# Reading a Binder's Grip on Galactoside O-Acetyltransferase

The surface covered here is a greasy, aromatic-rich helix near the start of the target, galactoside O-acetyltransferase from bacteria, with charged residues around its edge. The binder is a small bundle of helices. All structures and outcomes below are computed by a predictive model; none has been measured in a laboratory.

Target sequence: MKRWARNAFFPAWRVHLLRWCGYRIGRDVYIADDILIAEELEDKGNLTIGDRVSMAPRVTLVLSSHPNESRIRDFAPVKRAPIVIEPDVWLGAGVVVLPGVTIGRGAVVGANSVVTQDVPPLHVVAGQPARTIRVLTPPTGWS

Starting binder sequence: SEEELLAEIMAALKELAKLIAKFMRREGFSNKEVDSFLDEFMVAANRVVEEVGGDQEALQRRGIEEFDRLAARYFAEAAAQ

Here is the predicted structure of the unmutated complex.
């Protein structure tokens, strides 16, 4: 695959099509290959992606998941909740974000992490489940 | 090349086709209408590549314009509600 097509055209194309499908996506967003959004009809409007967010390949955003015909459905908790990815967030390849998570502005999520709870601004998290590994210090005047 | 770019556009469309189909069915379109929309867009994409060639910026802009024009035609009645 040619690098320019993968790095310029398809991310912009992908964002446009996602906006057309009704997802709330800010400006200057980069979404690489193979994004997966796990949702039901009731989850419409429950995903917000802020400005200048960068998503590497194979990011999965889970708005809801249902046990379907599994008999655990009778007593397993089903979670359906919005995901908010604030501006300037950077999601590594293969990241999974669970329902109800807010990823704070400028946070960084390491590749192949599973984000099960909110990530504060400027925190770098990684792991399954993701935990803070450091906090970024922005230069003076950053905001 | 134009042929390589068209192949990548087709792959990208297939990547998002499930989301497009889900959205259109939610808006009341039949599976036949969804298939027709996607096929019609593929024809439009091929025409845009023939018109603008390998100019990546023009191809992106014109492709988005054609998608939006086709979508507006299919969704005109939904927008009036």
């Amino acid at each position: 695959m040619k690098r320019w097509a993968r790095n310029a055209f398809f991310p912009a194309w992908r964002v446009h099509l996602l906006r057309w499908c009704g997802y709330r996506i800010g400006r200057d967003v980069y979404i690489a290959d193979d994004i997966l959004i796990a949702e039901e009809l009731e989850d419409k409007g429950n995903l917000t992606i802020g400005d200048r967010v960068s998503m590497a390949p194979r990011v999965t955003l889970v708005l809801s998941s249902h046990p379907n015909e599994s008999r655990i459905r009778d007593f397993a908790p089903v979670k359906r909740a919005p995901i908010v990815i604030e501006p300037d967030v950077w999601l590594g390849a293969g990241v999974v974000v669970l329902p109800g998570v807010t990823i704070g502005r400028g946070a960084v999520v390491g590749a192949n992490s599973v984000v099960t709870q909110d990530v504060p601004p400027l925190h770098v998290v990684a792991g399954q489940p993701a935990r803070t590994i450091r906090v970024l210090t922005p230069p003076t005047g950053w905001s | 090349s134009e042929e390589e770019l068209l192949a990548e556009i087709m792959a990208a469309l297939k990547e998002l086709a499930k989301l497009i189909a889900k959205f259109m069915r939610r808006e009341g379109f039949s599976n036949k209408e969804v298939d027709s929309f996607l096929d019609e867009f593929m024809v439009a994409a091929n025409r845009v590549v023939e018109e603008v060639g390998g100019d990546q910026e023009a191809l992106q802009r014109r492709g988005i314009e054609e998608f939006d024009r086709l979508a507006a035609r299919y969704f005109a009645e939904a927008a009036a509600q």

In the starting model, binder helices 1 and 3 do most of the work. F23, F67, A71 and F75 of the binder gather around target W20, while F41, from binder helix 2, packs on target W13. At the edge, binder E15 pairs with target R14, K22 with E39, and E27 with K44. Each variant below carries two mutations and is compared with the incumbent, the best design so far. The starting design is the first incumbent.

## Variant 1: L to F at position 59, Q to E at position 60

Would you expect L to F at position 59 with Q to E at position 60, both on binder helix 3, to loosen the hold on the target?

Result: No, the predicted hold is about unchanged, and the starting design stays the incumbent. L59 only grazes target F9, whereas F59 packs on W4, F9, F10 and W13. Q60 rests on F9; E60 moves to A12 and W13, and its backbone hydrogen-bonds to W13. The contacts don't explain why these gains bring no benefit.

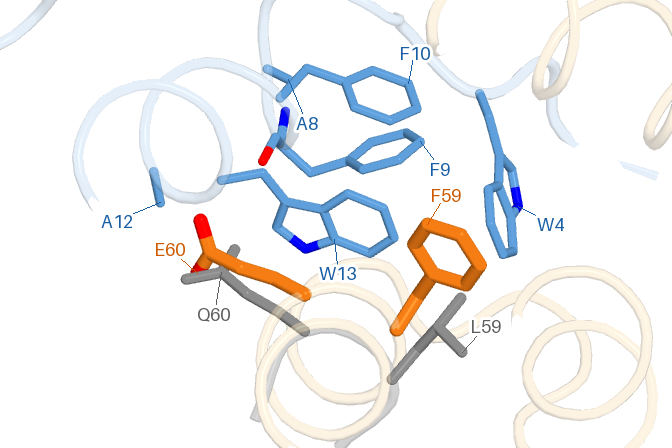
Close-up of L59F and Q60E near target W4, F9, F10 and W13, with the old side chains gray, the new ones orange and the target's residues blue. These views use one predicted model apiece and draw its polar contacts as dashes; the description keeps to bonds found in a majority of the models.

## Variant 2: A to V at position 71, F to Q at position 75

Is binding to the target preserved when helix 3 takes A to V at position 71 and F to Q at position 75?

Result: No, it is predicted to be much reduced, so the incumbent stays. A71 and F75 both pack on target W20. With V71 and Q75 the model finds no placement it trusts, so there are no new contacts to read. One inference is that the bulkier V crowds a close fit against W20.

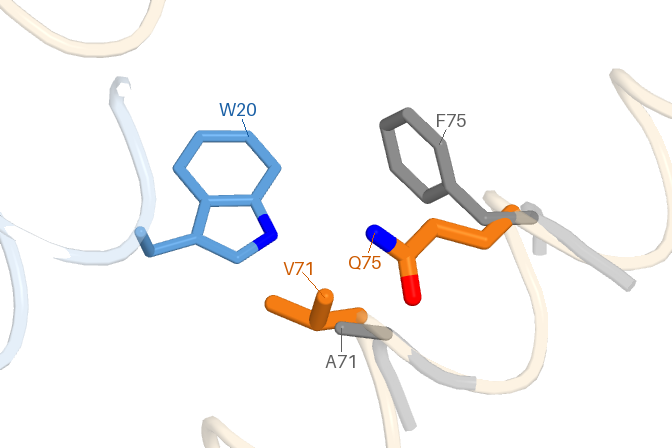
Close-up of A71V and F75Q beside target W20.

## Variant 3: L to I at position 16, F to L at position 67

Is the variant with L to I at position 16 (helix 1) and F to L at position 67 (helix 3) predicted to be the better binder?

Result: No, it is predicted to be far worse, and the incumbent is kept. L16 packs on target R14 and L17, and F67 on L17 and W20. The variant has no reliable pose. L67 is still greasy but lacks an aromatic ring, which may matter beside W20.

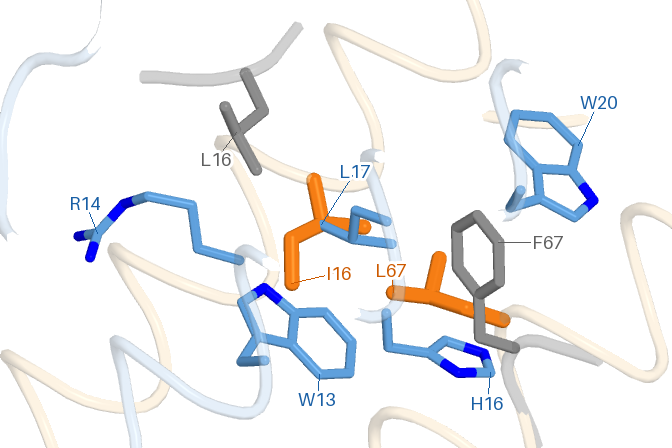
Close-up of L16I and F67L near target R14, L17 and W20, with the variant laid onto the earlier design's pose.

## Variant 4: I to F at position 64, L to I at position 70

Would you expect I to F at position 64 with L to I at position 70, both on helix 3, to loosen the hold?

Result: No, the hold is predicted to be much tighter, and this variant becomes the incumbent. I64 packs only on target H16; F64 also reaches A12 and W13. Position 70 has no steady target contact before or after. The binder shifts, bringing E15 onto F10 and L16 onto F9. The broad ring of F64 plausibly suits this aromatic patch, though the two mutations are not separated.

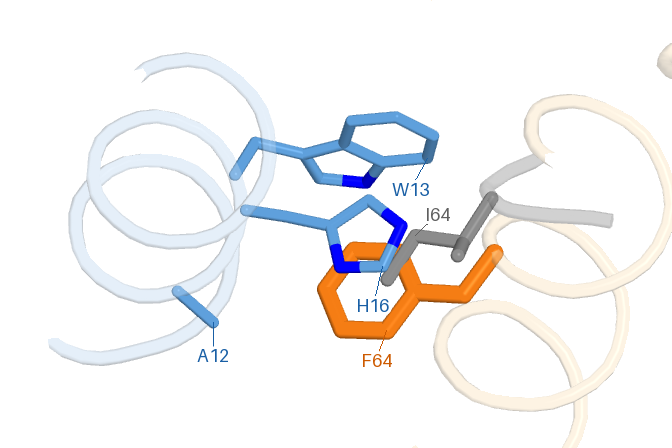
Close-up of I64F near target A12, W13 and H16.

## Variant 5: F to M at position 41, A to Y at position 71

Is binding preserved with F to M at position 41 (helix 2) and A to Y at position 71 (helix 3)?

Result: No, it is predicted to be much reduced, and the incumbent stays. F41 packs on target W13; M41 touches W13 and W20. Both A71 and Y71 pack on W20. The binder shifts, however, and F23 loses L17 while L16 loses F9. The large Y may force that shift, but the contacts alone don't settle it.

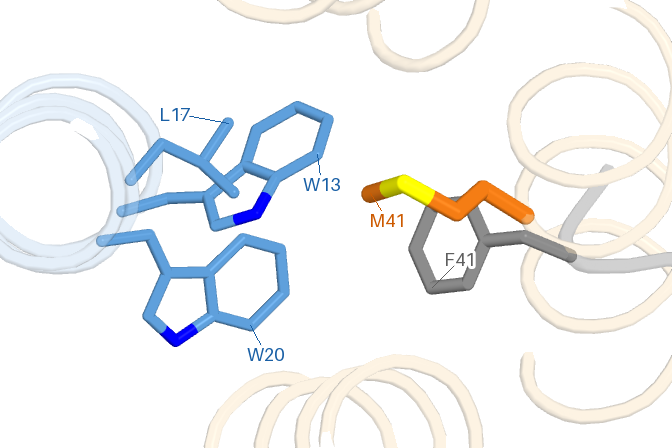
Close-up of F41M near target W13, L17 and W20, with the old binder laid onto the new pose.

## Variant 6: Q to M at position 56, D to S at position 68

Is the variant with Q to M at position 56 and D to S at position 68, both on helix 3, predicted to be the better binder?

Result: No, it is predicted to be far worse, and the incumbent is kept. Q56 packs on target M1 and W4 and hydrogen-bonds to W4. D68 hydrogen-bonds to H16 and W20. The variant gives no dependable pose. M is a poor substitute for Q's hydrogen bonding, and S lacks D's charge, so lost polar contacts are a reasonable guess.

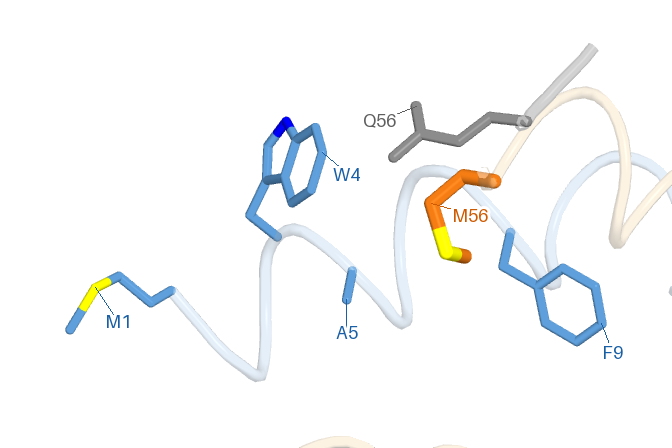
Close-up of Q56M near target M1, W4, A5 and F9.

## Variant 7: L to A at position 16, E to F at position 27

Would you expect L to A at position 16 with E to F at position 27, both on helix 1, to loosen the hold?

Result: Yes, it is predicted to loosen greatly, and the incumbent stays. L16 packs on target F9 and W13, while the smaller A16 keeps only W13. E27 touches C21 and forms a salt bridge with K44; F27 keeps C21 but, having no charge, cannot pair with K44. Both losses may contribute.

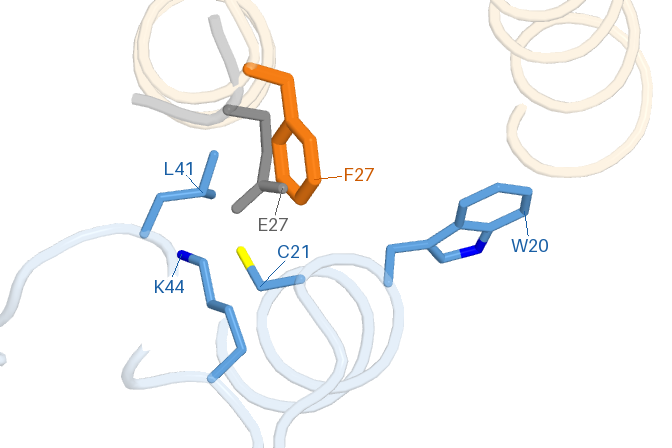
Close-up of E27F near target W20, C21, L41 and K44.

## Variant 8: E to G at position 8, L to A at position 16

Is binding preserved with E to G at position 8 and L to A at position 16, both on helix 1?

Result: No, it is predicted to be much reduced, and the incumbent stays. E8 packs on target M1, which G8 only brushes. A16 still reaches F9 and W13, as L16 does, and I20 gains W13. A likely reason is that the small A side chain fills less of the greasy surface.

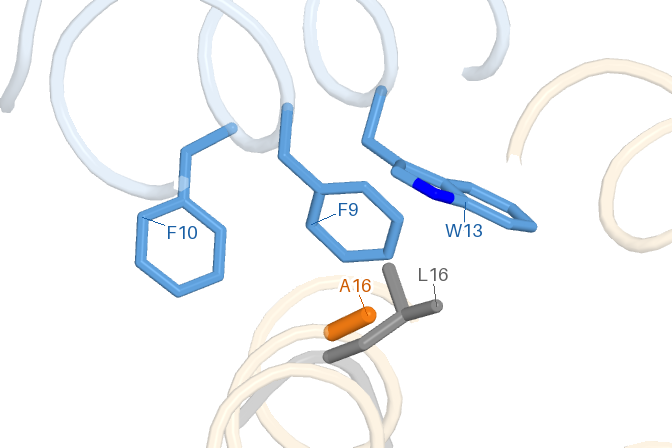
Close-up of L16A near target F9, F10 and W13.

## Variant 9: F to N at position 67, F to Y at position 75

Is the variant with F to N at position 67 and F to Y at position 75, both on helix 3, predicted to be the better binder?

Result: No, it is predicted to be far worse, and the incumbent is kept. F67 packs on target W13, L17 and W20, and F75 on W20. The variant's pose cannot be trusted. N67 puts a polar group where a greasy ring sat, a probable cost.

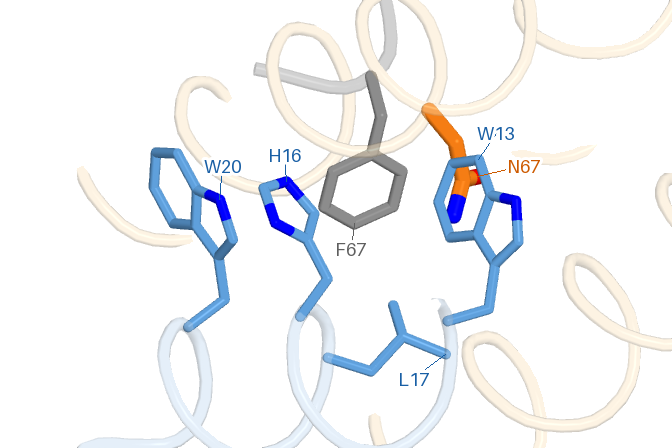
Close-up of F67N near target W13, H16, L17 and W20, with the variant laid onto the earlier design's pose.

## Variant 10: L to F at position 59, Q to N at position 60

Would you expect L to F at position 59 with Q to N at position 60, both on helix 3, to loosen the hold?

Result: No, it is predicted to tighten, and this variant becomes the incumbent. L59 has no steady target contact here; F59 packs on W4, F9 and W13. Q60 is only lightly in touch with the target, whereas N60 packs on F9 and hydrogen-bonds to W13. D68 loses W20 but keeps H16. An aromatic ring at 59 plausibly suits its aromatic neighbors, though N60 may share the credit.

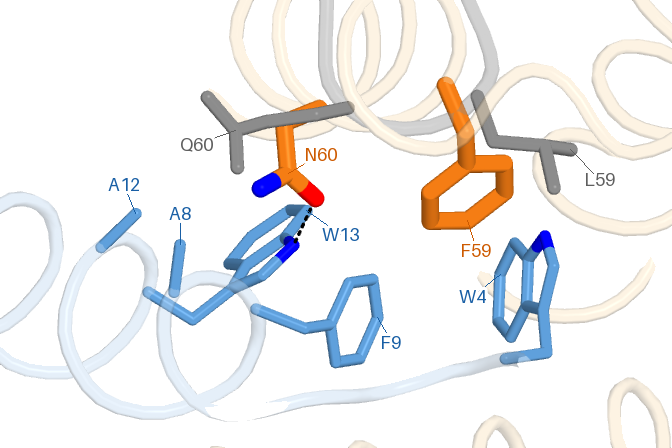
Close-up of L59F and Q60N near target W4, F9, A12 and W13.

## Variant 11: I to S at position 9, F to Y at position 23

Is binding preserved with I to S at position 9 and F to Y at position 23, both on helix 1?

Result: No, it is predicted to be much reduced, and the incumbent stays. I9 packs on target W4, and F23 on R14, L17, L18 and C21. The variant yields no firm pose. S9 is smaller and more polar than I9, so weaker greasy packing is a fair inference.

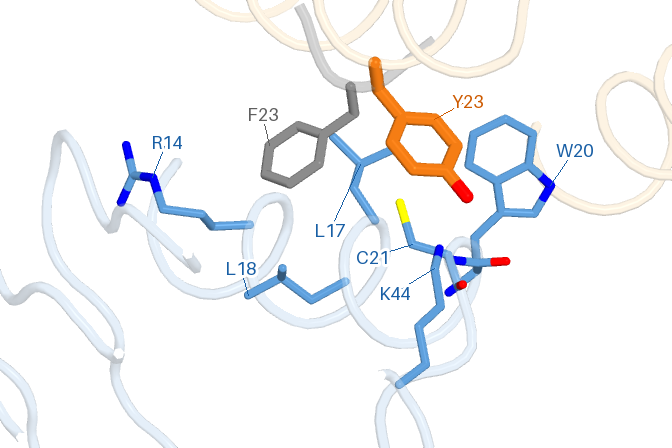
Close-up of F23Y near target R14, L17, L18 and C21, with the variant laid onto the earlier design's pose.

## Variant 12: E to Q at position 27, F to I at position 41

Is the variant with E to Q at position 27 (helix 1) and F to I at position 41 (helix 2) predicted to be the better binder?

Result: No, it is predicted to be far worse, and the incumbent is kept. E27 packs on target W20 and C21 and pairs with K44; the uncharged Q27 barely meets K44. F41 packs on W13, but I41 has no steady contact. The binder also shifts. Losing both the charge pair and the ring probably hurts.

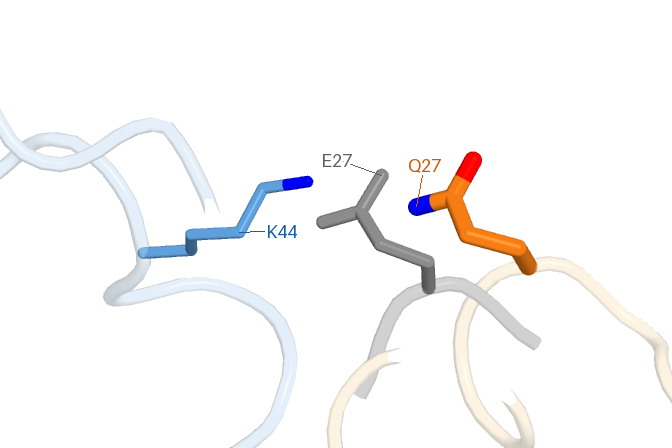
Close-up of E27Q near target K44, with the old binder laid onto the new pose.

## Variant 13: F to M at position 41, G to I at position 63

Would you expect F to M at position 41 (helix 2) with G to I at position 63 (helix 3) to loosen the hold?

Result: Yes, it is predicted to loosen greatly, and the incumbent stays. F41 packs on target W13, and G63 lies lightly against the same residue. The variant has no convincing pose. I63 adds bulk where there was almost none, so crowding is possible.

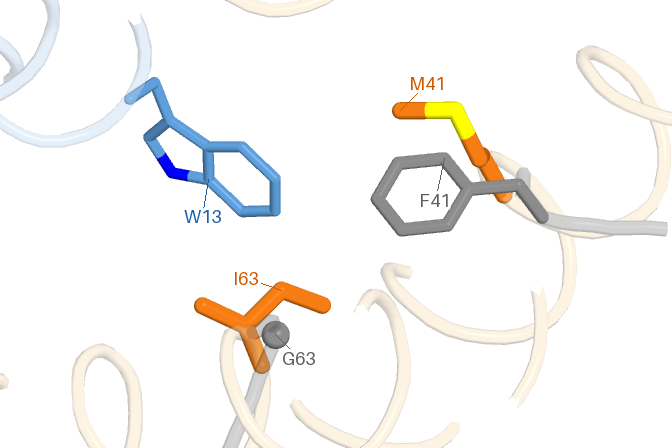
Close-up of F41M and G63I near target W13, with the variant laid onto the earlier design's pose.

## Variant 14: F to Q at position 59, F to L at position 67

Is binding preserved with F to Q at position 59 and F to L at position 67, both on helix 3?

Result: No, it is predicted to be much reduced, and the incumbent stays. F59 packs on target W4, F9 and W13, and F67 on W13, L17 and W20. The model cannot place the variant with confidence. Removing two aromatic rings from an aromatic surface is the likely problem.

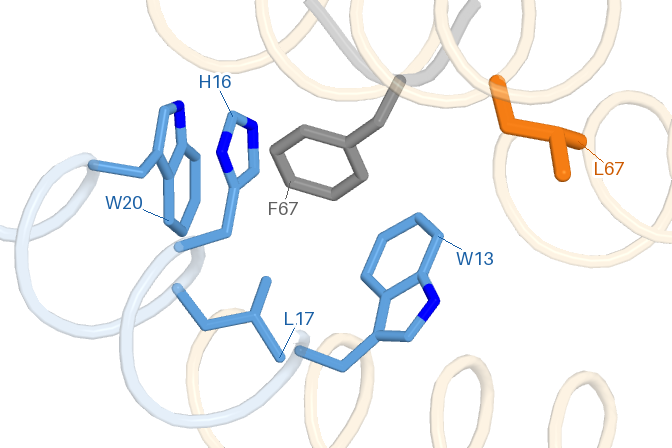
Close-up of F67L near target W13, H16, L17 and W20, with the variant laid onto the earlier design's pose.

## Variant 15: L to T at position 16, A to G at position 71

Is the variant with L to T at position 16 (helix 1) and A to G at position 71 (helix 3) predicted to be the better binder?

Result: No, it is predicted to be worse, and the incumbent is kept. T16 holds target W13 but loses F9, and G71 loses A71's contact with W20. L19 gains W13 while F59 gives it up. The smaller side chains probably leave less greasy contact.

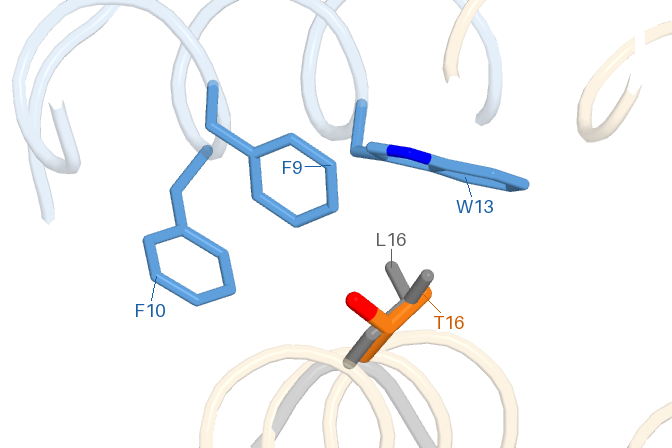
Close-up of L16T near target F9, F10 and W13.

## Variant 16: L to M at position 16, F to I at position 41

Would you expect L to M at position 16 (helix 1) with F to I at position 41 (helix 2) to loosen the hold?

Result: Yes, it is predicted to loosen greatly, and the incumbent stays. M16 trades target F9 for L17 while keeping W13, but I41 loses F41's contact with W13. The binder shifts, and I9 and A12 leave W4. The missing ring at 41 may be part of the cause.

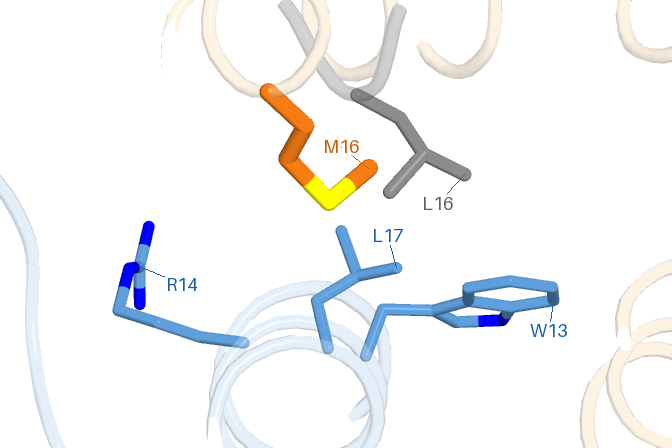
Close-up of L16M near target W13, R14 and L17, with the old binder laid onto the new pose.

## Variant 17: F to I at position 64, F to R at position 75

Is binding preserved with F to I at position 64 and F to R at position 75, both on helix 3?

Result: Yes, it is predicted to be essentially preserved, with no gain, so the incumbent stays. I64 keeps target W13 and H16 but loses A12. R75 still packs on W20, and its side chain hydrogen-bonds to W20's backbone. That new bond may offset the lost contact.

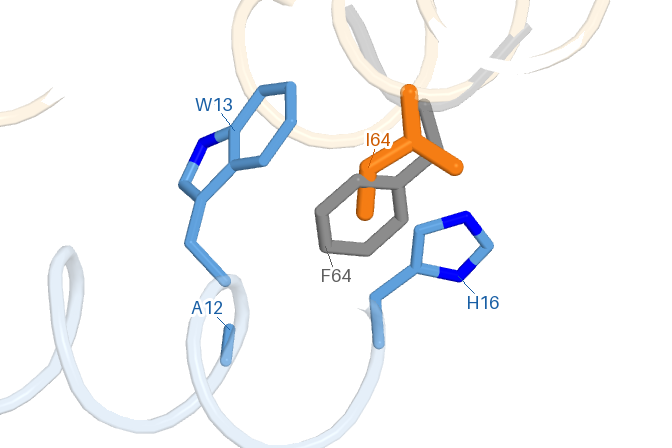
Close-up of F64I near target A12, W13 and H16.

## Variant 18: A to Y at position 12, L to V at position 16

Is the variant with A to Y at position 12 and L to V at position 16, both on helix 1, predicted to be the better binder?

Result: No, it is predicted to be worse, and the incumbent is kept. A12 packs on target W4; Y12 adds F10 and W13. V16 swaps F9 for F10 and keeps W13. Meanwhile F59 loses F9 and W13, and N60 loses F9. The bulky Y may displace these neighbors.

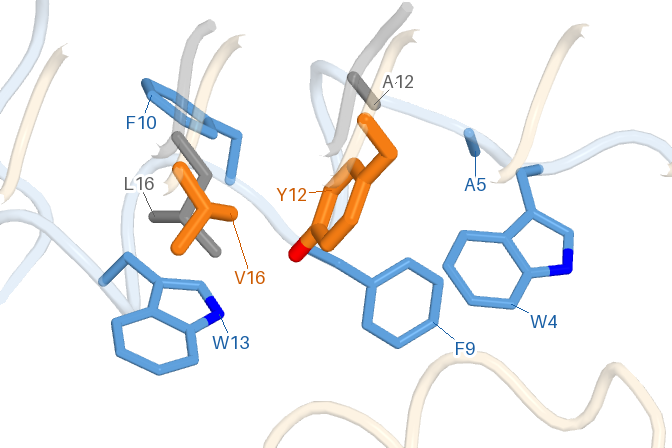
Close-up of A12Y and L16V near target W4, F9, F10 and W13.

## The best design

The overall best is variant 10, which also carries the two mutations of variant 4. Relative to the start it has F59, N60, F64 and I70, and it is predicted to be a far better binder.

Final binder sequence: SEEELLAEIMAALKELAKLIAKFMRREGFSNKEVDSFLDEFMVAANRVVEEVGGDQEAFNRRGFEEFDRIAARYFAEAAAQ

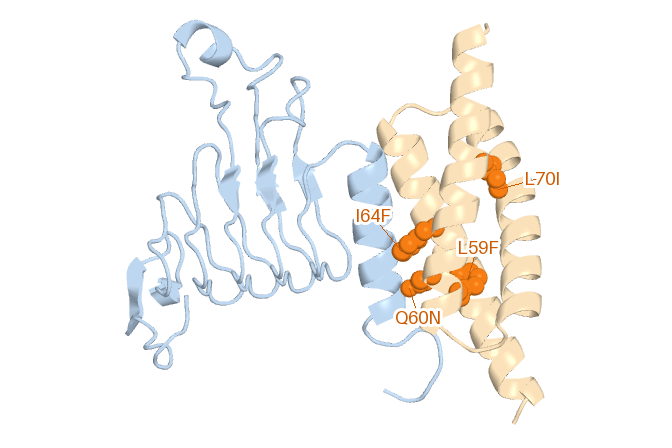
The whole final complex, with the target pale blue, the binder pale orange and the side chains that differ from the start shown as orange spheres.

## What this target wants from a binder

The predictions favor a greasy, ring-rich face laid along the target's W4, F9, W13, L17 and W20. Binder F41 and F67 look like anchors: every replacement tried there fares far worse, though always alongside a second mutation. F at position 59 appears in the best design, but its benefit is not separated from that of N60. F64 arrives with a large gain, yet I64 paired with R75 holds level, so a ring there seems helpful rather than proven essential.

Position 16 favors L. Five other side chains, A, I, M, T and V, all appear in weaker variants. Position 71 favors a small A, since G, V and Y all accompany losses. Position 75 is less clear: F suits W20, R is tolerated in one pairing, and Q and Y appear in failures.

At the edge, the predictions favor an acidic E27 facing target K44, and polar Q56 and D68 near W4 and H16. What to avoid, then, is polar or shrunken side chains in the greasy center, extra bulk where the helices sit close, and loss of the charge facing K44. Since every variant pairs two mutations, these remain leanings, not rules.